The target is a DUF771 domain-containing protein from Bacillaceae, and the sequence used here may be just one domain of it. The site on it is made mostly of loops, bordered by helices, and mixes hydrophobic side chains with polar and charged ones.

Target sequence: MSKVWWSMQDLKERTGYSEDWLKENILLHPRYRQMLDLENGGFVYYPERKGERWCFIASQMEEFLQKHFRDIFTKKGDTHANQKPLVR

The binder is an antibody Fv, which starts as: VH: QVQLVQSGAEVKKPGSSVKVSCKASGGTSEYFIISWVRQAPGQGLEYLGWILVVIGLAKYNEKFKGRVTITADKSTSTAYMELSSLRSEDTAVYYCARKDVSVYGDNEEEYWGQGTMVTVSS VL: DVVMTQSPLSLPVTLGQPASISCRSSQSLVDGDGINYLYWFQQRPGQSPRRLIYKGSNRVSGVPDRFSGSGSGTDFTLKISRVEAEDVGVYYCMQSMKSPKTFGQGTKLEIK

In silico complex, binder last:
């Protein structure tokens, strides 16, 4: 199914990582936080209030994951480089 | 080329509402934001909020959240800004601006409408 | 809100001479990506604003190379190497690091 946008559940299913992992290593990480934000021309809606949902423009999120795979999944926090997430 | 055309000038009484339209044409991307910015006479620029047109997701400056509503009609590529409970200090030129979504900052262009003068007087 | 303070507010310049406009933010505009979320806009008399510089130092397509942006963190500068008559107008800095986006007060550039 080709979606225009993804939920957090979609992102979890496509990457194989937990929401907490995705937040810590990608979404709230200082390297990516501002570039991903719709406020700055990115493609991620960051919830601001309780009950709001994450929104990801699907095609842009896929491209981001592909381009930043090495930086995200092989940083010092990921010293176990033999374990690589499924990006698709 | 992208062009943004706004609705015409309006004169309103205090306590009423105004709805300004902004029609976008000429763009090739469906992923874009329309922002709304105002400028009181002789004053600087003030940001009201934005809308991601493809899904209708809007975000507001907290200063105006109770009074401003930003919407879009995807089929006509038109965004709307409605400001309610008008006061004399809301007299300003209201601009819309379009920026296409870009992951890597290579989409640097921002297109502005011609502005819509809204005058609030009794 | 992040406060953006411009200096000077009025800038009379002789044609062909350089011009420099300062912008200071109340909070850092650089993030962990090394990018400054600071923008410069020009508003010519009677016209809508237009973006000149994005993310600290990058010129928007079609902006003459006599315009340059510099600075990092909280202190930023827009320079015009040789002022031309068409450069008359008001210049604004804007930050997008924190919501809501906020502008400086503007600097009115005039020809002496």
């Amino acid at each position: 199914m080709s979606k225009v946008w993804w939920s957090m559940q979609d992102l979890k299913e496509r990457t194989g990582y937990s929401e907490d992992w995705l937040k810590e290593n990608i979404l709230l990480h200082p390297r990516y936080r501002q570039m991903l934000d719709l406020e700055n021309g990115g493609f991620v809606y960051y919830p601001e209030r309780k009950g709001e949902r994450w929104c990801f423009i699907a095609s842009q999120m896929e491209e981001f994951l592909q381009k930043h795979f090495r930086d995200i999944f092989t940083k010092k926090g990921d010293t176990h480089a033999n374990q690589k997430p499924l990006v698709r | 080329q992208v062009q943004l055309v706004q609705s015409g000038a309006e004169v309103k009484k205090p306590g009423s509402s105004v709805k300004v339209s902004c029609k976008a044409s000429g763009g090739t991307s469906e992923y874009f934001i329309i922002s709304w910015v105002r400028q009181a006479p002789g004053q600087g620029l003030e940001y009201l909020g934005w809308i991601l047109v493809v899904i209708g997701l809007a975000k507001y400056n907290e200063k105006f959240k109770g009074r401003v509503t930003i919407t879009a009609d995807k089929s006509t590529s038109t965004a709307y800004m409605e400001l309610s409970s008008l006061r004399s200090e809301d007299t300003a030129v209201y601009y819309c601006a379009r920026k296409d979504v870009s992951v890597y900052g290579d989409n640097e262009e921002e297109y502005w409408g011609q502005g819509t003068m809204v005058t609030v007087s009794s | 809100d992040v406060v953006m303070t411009q200096s000077p507010l009025s800038l009379p310049v002789t044609l062909g001479q350089p011009a420099s406009i300062s912008c200071r933010s109340s909070q850092s505009l650089v993030d962990g990506d090394g990018i400054n979320y600071l923008y410069w806009f020009q508003q010519r008399p009677g016209q809508s604003p237009r973006r000149l510089i994005y993310k600290g130092s990058n010129r928007v397509s079609g902006v003459p190379d006599r315009f340059s942006g510099s600075g990092s963190g909280t202190d930023f500068t827009l320079k015009i190497s040789r002022v031309e008559a068409e450069d008359v107008g008001v210049y604004y800095c804007m930050q997008s690091m924190k919501s809501p986006k906020t502008f400086g007060q503007g600097t009115k550039l005039e020809i002496k």

Every structure and outcome here comes from computation, not measurement. Numbering runs sequentially along each chain, and binder residues always carry VH or VL. Each design is built on, and compared with, the best so far, called the baseline.

Modeling suggests that, with VL K55P and VL S96V, the binder loses much of its affinity. VL Lys55 originally grazes target Asn40, while VL Ser96 hydrogen bonds to it. Valine has no hydroxyl and proline restricts the backbone, so either could be responsible, but the variant cannot be placed reliably enough to read its contacts. Neither substitution is kept.

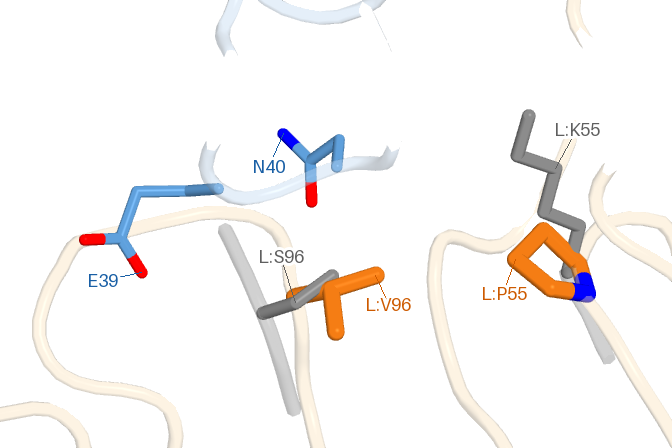
VL S96V and VL K55P, laid onto the earlier pose near target Glu39 and Asn40, with old side chains gray, new ones orange and target residues blue. Here and below, any dashes link polar atoms that lie close in one sampled model; some don't hold up in repeat predictions, and the text doesn't count them.

The pairing of VH K99S and VL D33N seems to help predicted binding. In CDR-L1, VL Asn33 still rests against target Arg31 and adds a hydrogen bond to its backbone. In CDR-H3, VH Ser99 gives up the lysine's faint contact with target Gly41, while VH Asn107 gains a bond to the backbone of target Asn40. Either substitution could account for the gain, and both enter the baseline.

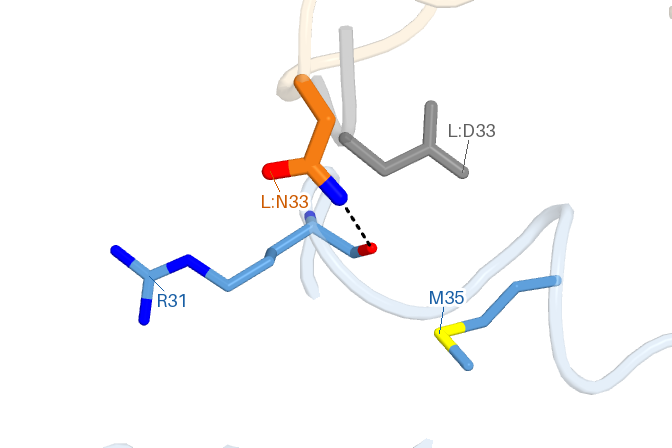
VL D33N beside target Arg31 and Met35.

Between the baseline and a VL S96Y variant, the better predicted binder is the baseline. The tyrosine, in CDR-L3, presses against target Asn40 but loses the serine's hydrogen bond, and VL Ser99 loses its bond to target Glu39. The ring is probably too bulky for this polar spot.

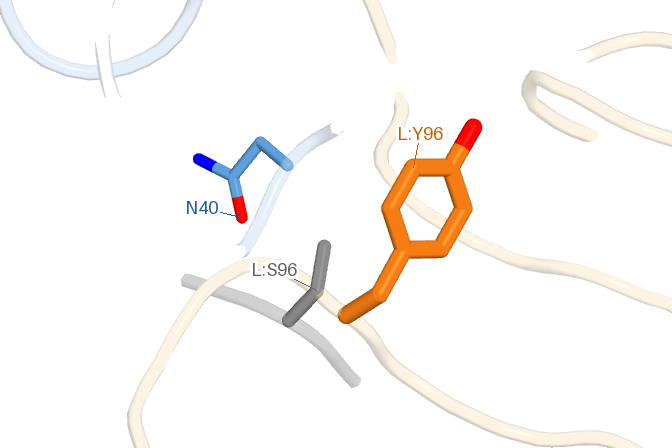
VL S96Y next to target Asn40.

With VH I55R and VH G105F applied, predicted binding is roughly maintained. VH Arg55 lies against target Trp5 as the isoleucine does, and VH Phe105 finds no lasting contact where the glycine skims the target. New packing around target Trp5 may offset lost bonds to target Glu39. The baseline stays as it is.

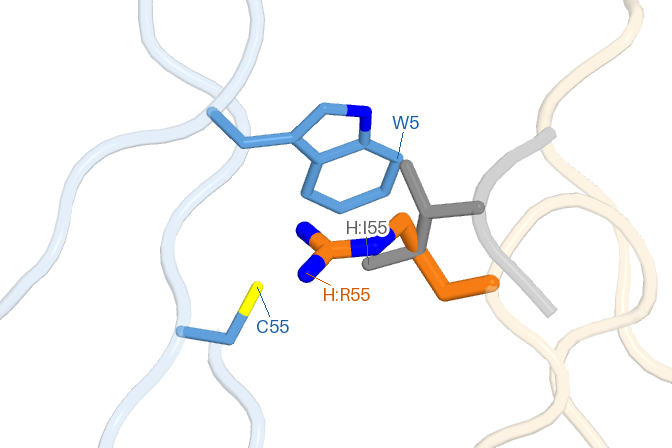
VH I55R with target Trp5 and Cys55.

Modeling suggests that VH G105L together with VL Y37R costs affinity. VL Tyr37 lies against both target Gln34 and Asn40, whereas the arginine keeps only Gln34. VH Leu105 makes no stable contact in return. Thinner packing around target Asn40 is a plausible cause, though the two substitutions cannot be separated, and both are dropped.

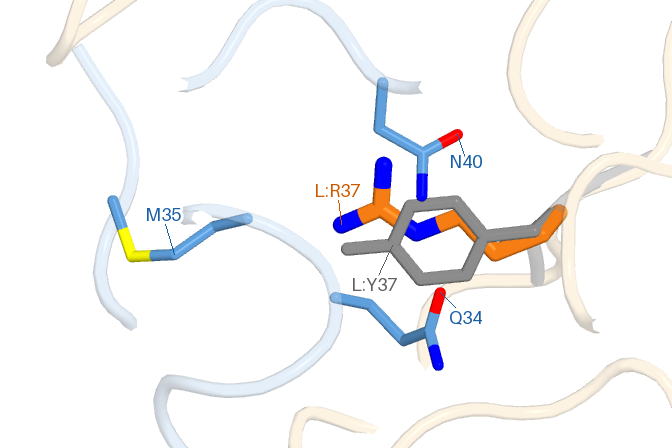
VL Y37R near target Gln34, Met35 and Asn40.

The VH S99L substitution is predicted to help. Where the serine has no steady partner, leucine reaches target Asn40 and Gly41, and VH Ile33 now packs against target Leu38 and Glu39. The longer nonpolar side chain appears to fill a gap against this loop, outweighing the loss of a hydrogen bond and a salt bridge to target Glu39. This design becomes the baseline.

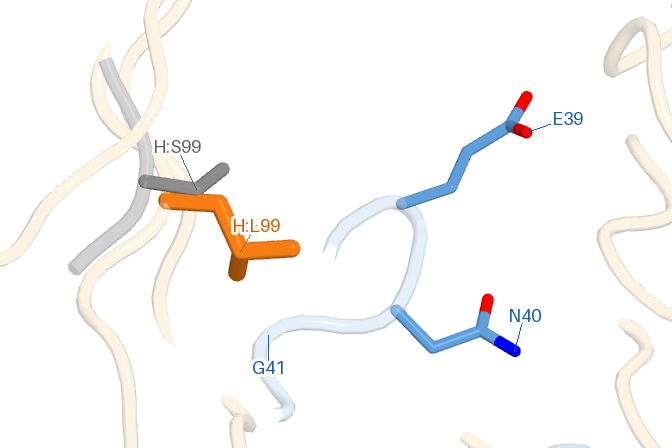
VH S99L with target Glu39, Asn40 and Gly41.

Of the baseline and a variant carrying VH L99N and VH D100T, the baseline is expected to bind better. VH Asn99 loses the leucine's packing against target Asn40 and Gly41, while VH Thr100 brushes Gly41 just as the aspartate does. That points to the missing leucine as the likelier cause: asparagine is similar in shape, but polar.

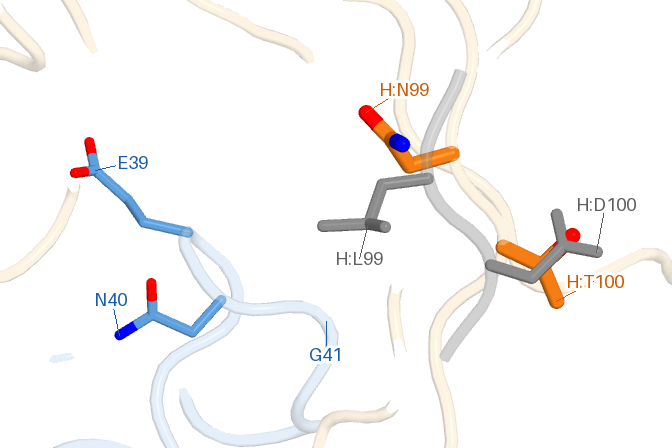
VH L99N and VH D100T near target Glu39, Asn40 and Gly41.

With VH A58L in CDR-H2, computed binding is reduced. Both side chains only graze target Tyr45. Next door, VH Lys59 trades a hydrogen bond to the backbone of target Tyr46 for a salt bridge with target Glu39, but the contacts offer no clear explanation. The alanine stays.

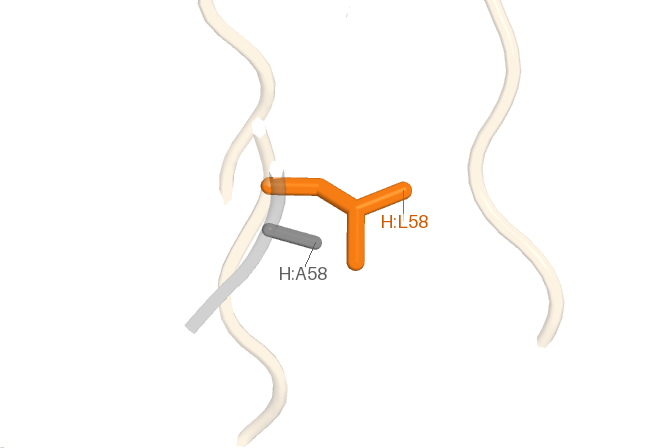
VH A58L, with no target residue close enough to draw.

Modeling suggests that VL D31K brings a large loss of affinity. The aspartate sits loosely beside target Pro30, Arg31 and Gln34, while the lysine brushes only Pro30, and neighboring VL Gly32 loses its backbone hydrogen bond to that proline. A positive charge near target Arg31 may push CDR-L1 out of position, and the substitution is discarded.

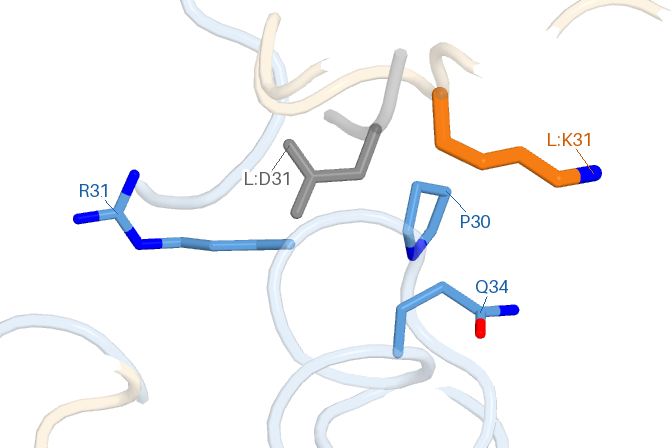
VL D31K beside target Pro30, Arg31 and Gln34.

Combining VH Y31F with VL N33D seems to hurt predicted binding badly. VH Phe31 keeps the tyrosine's contact with target Ile57 and adds target Val4. VL Asp33 still touches target Arg31 but lacks the asparagine's hydrogen bonds to it. Those bonds may matter more than an opposite charge, although no design changes this position alone. Neither substitution is carried forward.

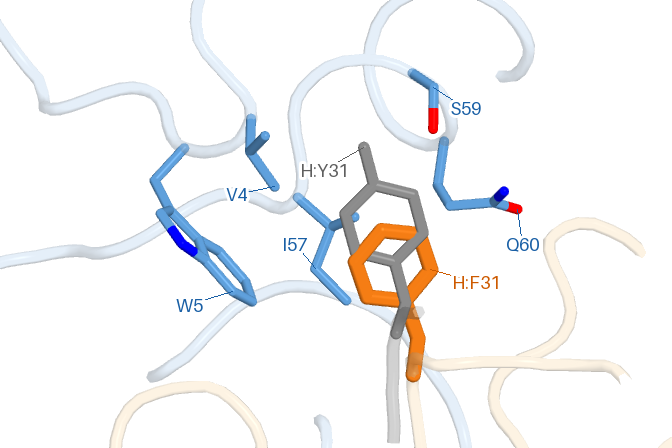
VH Y31F among target Val4, Trp5, Ile57, Ser59 and Gln60.

Set against a VL G32M variant, the baseline remains the better predicted binder. Methionine adds packing against target Pro30 and Arg31 but gives up the glycine's backbone-to-backbone hydrogen bond with Pro30. Glycine can adopt backbone angles that strain other residues, which this bond may require.

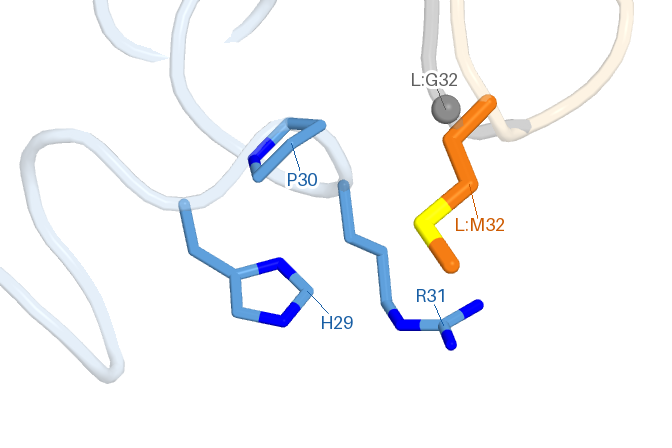
VL G32M near target His29, Pro30 and Arg31.

With VH S102T and VH Y104N applied in CDR-H3, predicted binding is enhanced. VH Thr102 preserves the serine's backbone hydrogen bond with target Gly41. VH Asn104 loses the tyrosine's packing against target Lys67 and only skims target Met35 and His68. These contacts do not explain the gain, and both substitutions join the baseline.

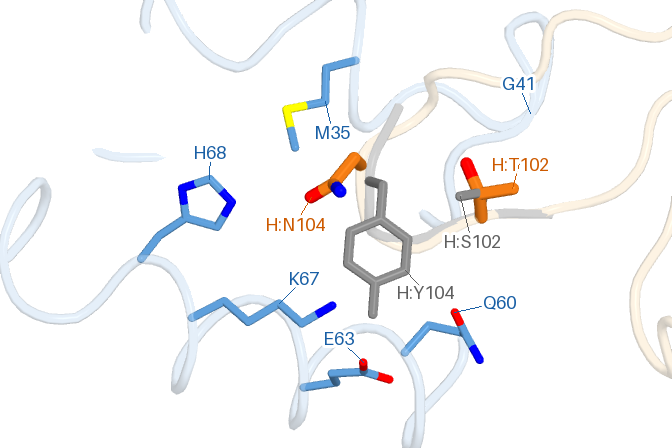
VH S102T and VH Y104N with target residues including Met35, Gly41, Lys67 and His68.

Modeling suggests that, upon VH L57W, the binder gains affinity. This CDR-H2 leucine touches target Tyr45 and Cys55. Tryptophan keeps both and extends to target Trp5, Leu38, Phe56 and Ile57, while the backbone of VH Ala58 gains a hydrogen bond to target Tyr45. The broad indole ring likely suits a hydrophobic patch that leucine only partly covers, and it is kept.

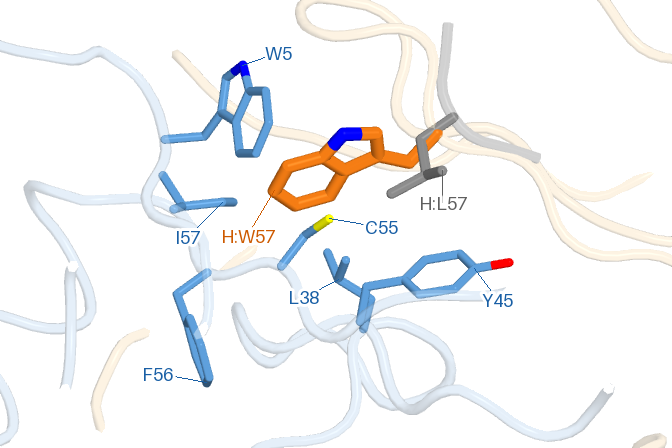
VH L57W among target Trp5, Leu38, Tyr45, Cys55, Phe56 and Ile57.

The VH I33V substitution seems to do almost nothing to predicted binding. Isoleucine, in CDR-H1, leans on target Leu38 and Glu39, whereas valine, one carbon smaller, just reaches Leu38. That extra packing apparently counts for little, and the baseline is unchanged.

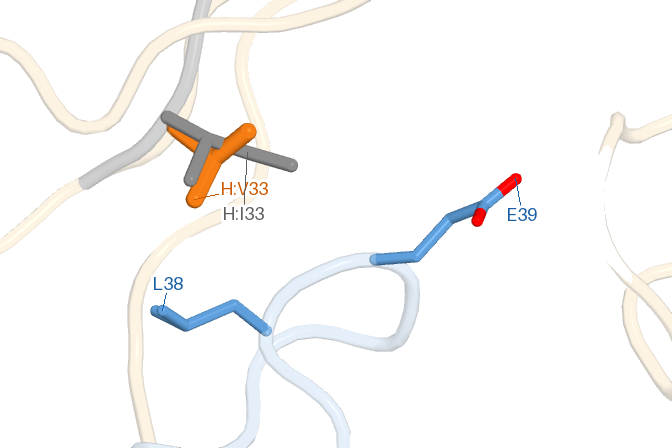
VH I33V next to target Leu38 and Glu39.

Between the baseline and a VL S96I variant, the predictions favor the baseline by a wide margin. Isoleucine retains the backbone hydrogen bond to target Asn40 but replaces the side-chain bond with packing. Contacts also vanish farther away, including that of VH Trp57 with target Ile57, so the larger side chain may shift the whole pose.

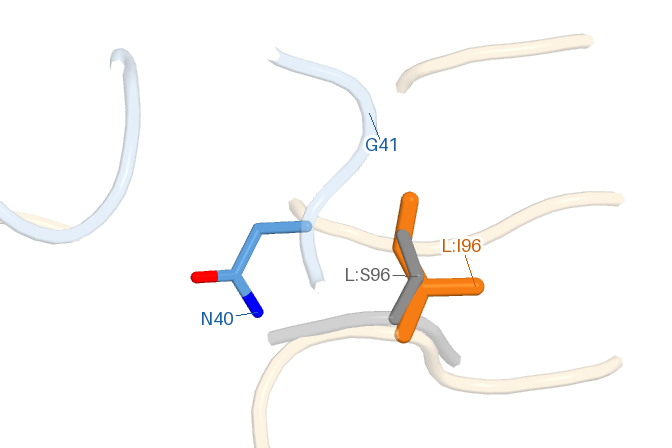
VL S96I near target Asn40 and Gly41, with the old binder laid onto the new pose.

With VL G32M and VL Y37T applied, modeled binding is sharply reduced. The methionine again forfeits the backbone bond to target Pro30, and the short threonine keeps target Gln34 but loses Asn40. The drop is larger than for VL G32M alone on an earlier baseline, which suggests that the tyrosine contributes too. Neither is kept.

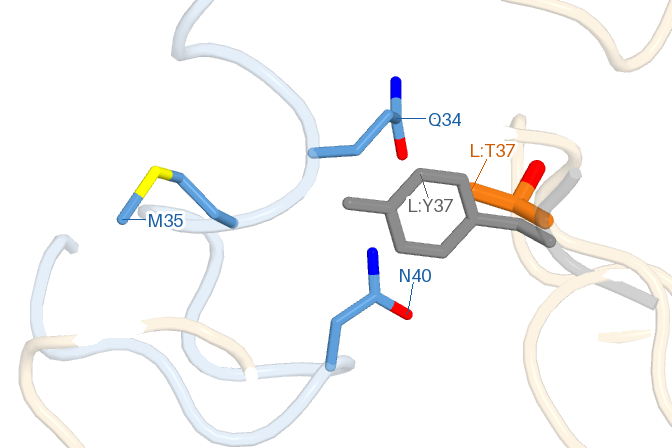
VL Y37T with target Gln34, Met35 and Asn40.

The best design overall carries VH L57W, K99L, S102T and Y104N, plus VL D33N. It has a confidently modeled interface and is predicted to bind far better than the start.

Final sequence: VH: QVQLVQSGAEVKKPGSSVKVSCKASGGTSEYFIISWVRQAPGQGLEYLGWILVVIGWAKYNEKFKGRVTITADKSTSTAYMELSSLRSEDTAVYYCARLDVTVNGDNEEEYWGQGTMVTVSS VL: DVVMTQSPLSLPVTLGQPASISCRSSQSLVDGNGINYLYWFQQRPGQSPRRLIYKGSNRVSGVPDRFSGSGSGTDFTLKISRVEAEDVGVYYCMQSMKSPKTFGQGTKLEIK

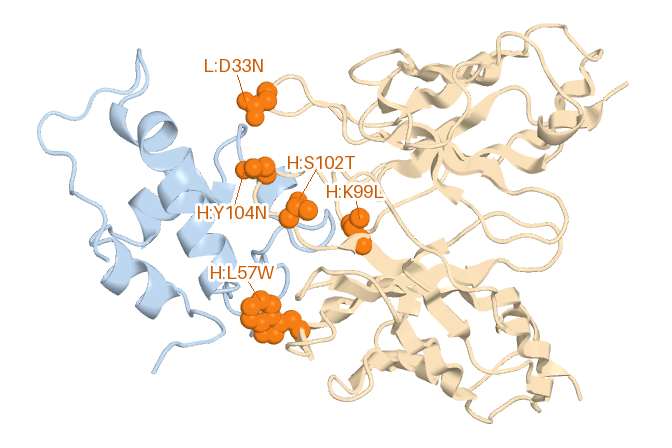
The whole final complex, with the target pale blue, the binder pale orange and side chains that differ from the start as orange spheres.

The predictions favor a binder that closely surrounds the target loop from Leu38 to Gly41. That means a small hydrogen-bonding serine at VL 96, a nonpolar leucine at VH 99 and probably a tyrosine at VL 37, all meeting target Asn40. Beside this loop, they favor a large aromatic at VH 57 to cover the patch around target Trp5, Tyr45 and Ile57. At target Pro30 and Arg31, they prefer aspartate at VL 31, glycine at VL 32 and, less certainly, asparagine at VL 33. VH Thr102 and VH Asn104 are supported only as a pair, while VH 33 and VH 55 appear to tolerate some change.

The predictions argue against bulk at VL 96, VL 32 or VH 58, and against lysine at VL 31. On this target, added packing tends to pay where it fills open space, and to fail where the new residue gives up its own hydrogen bond to make it.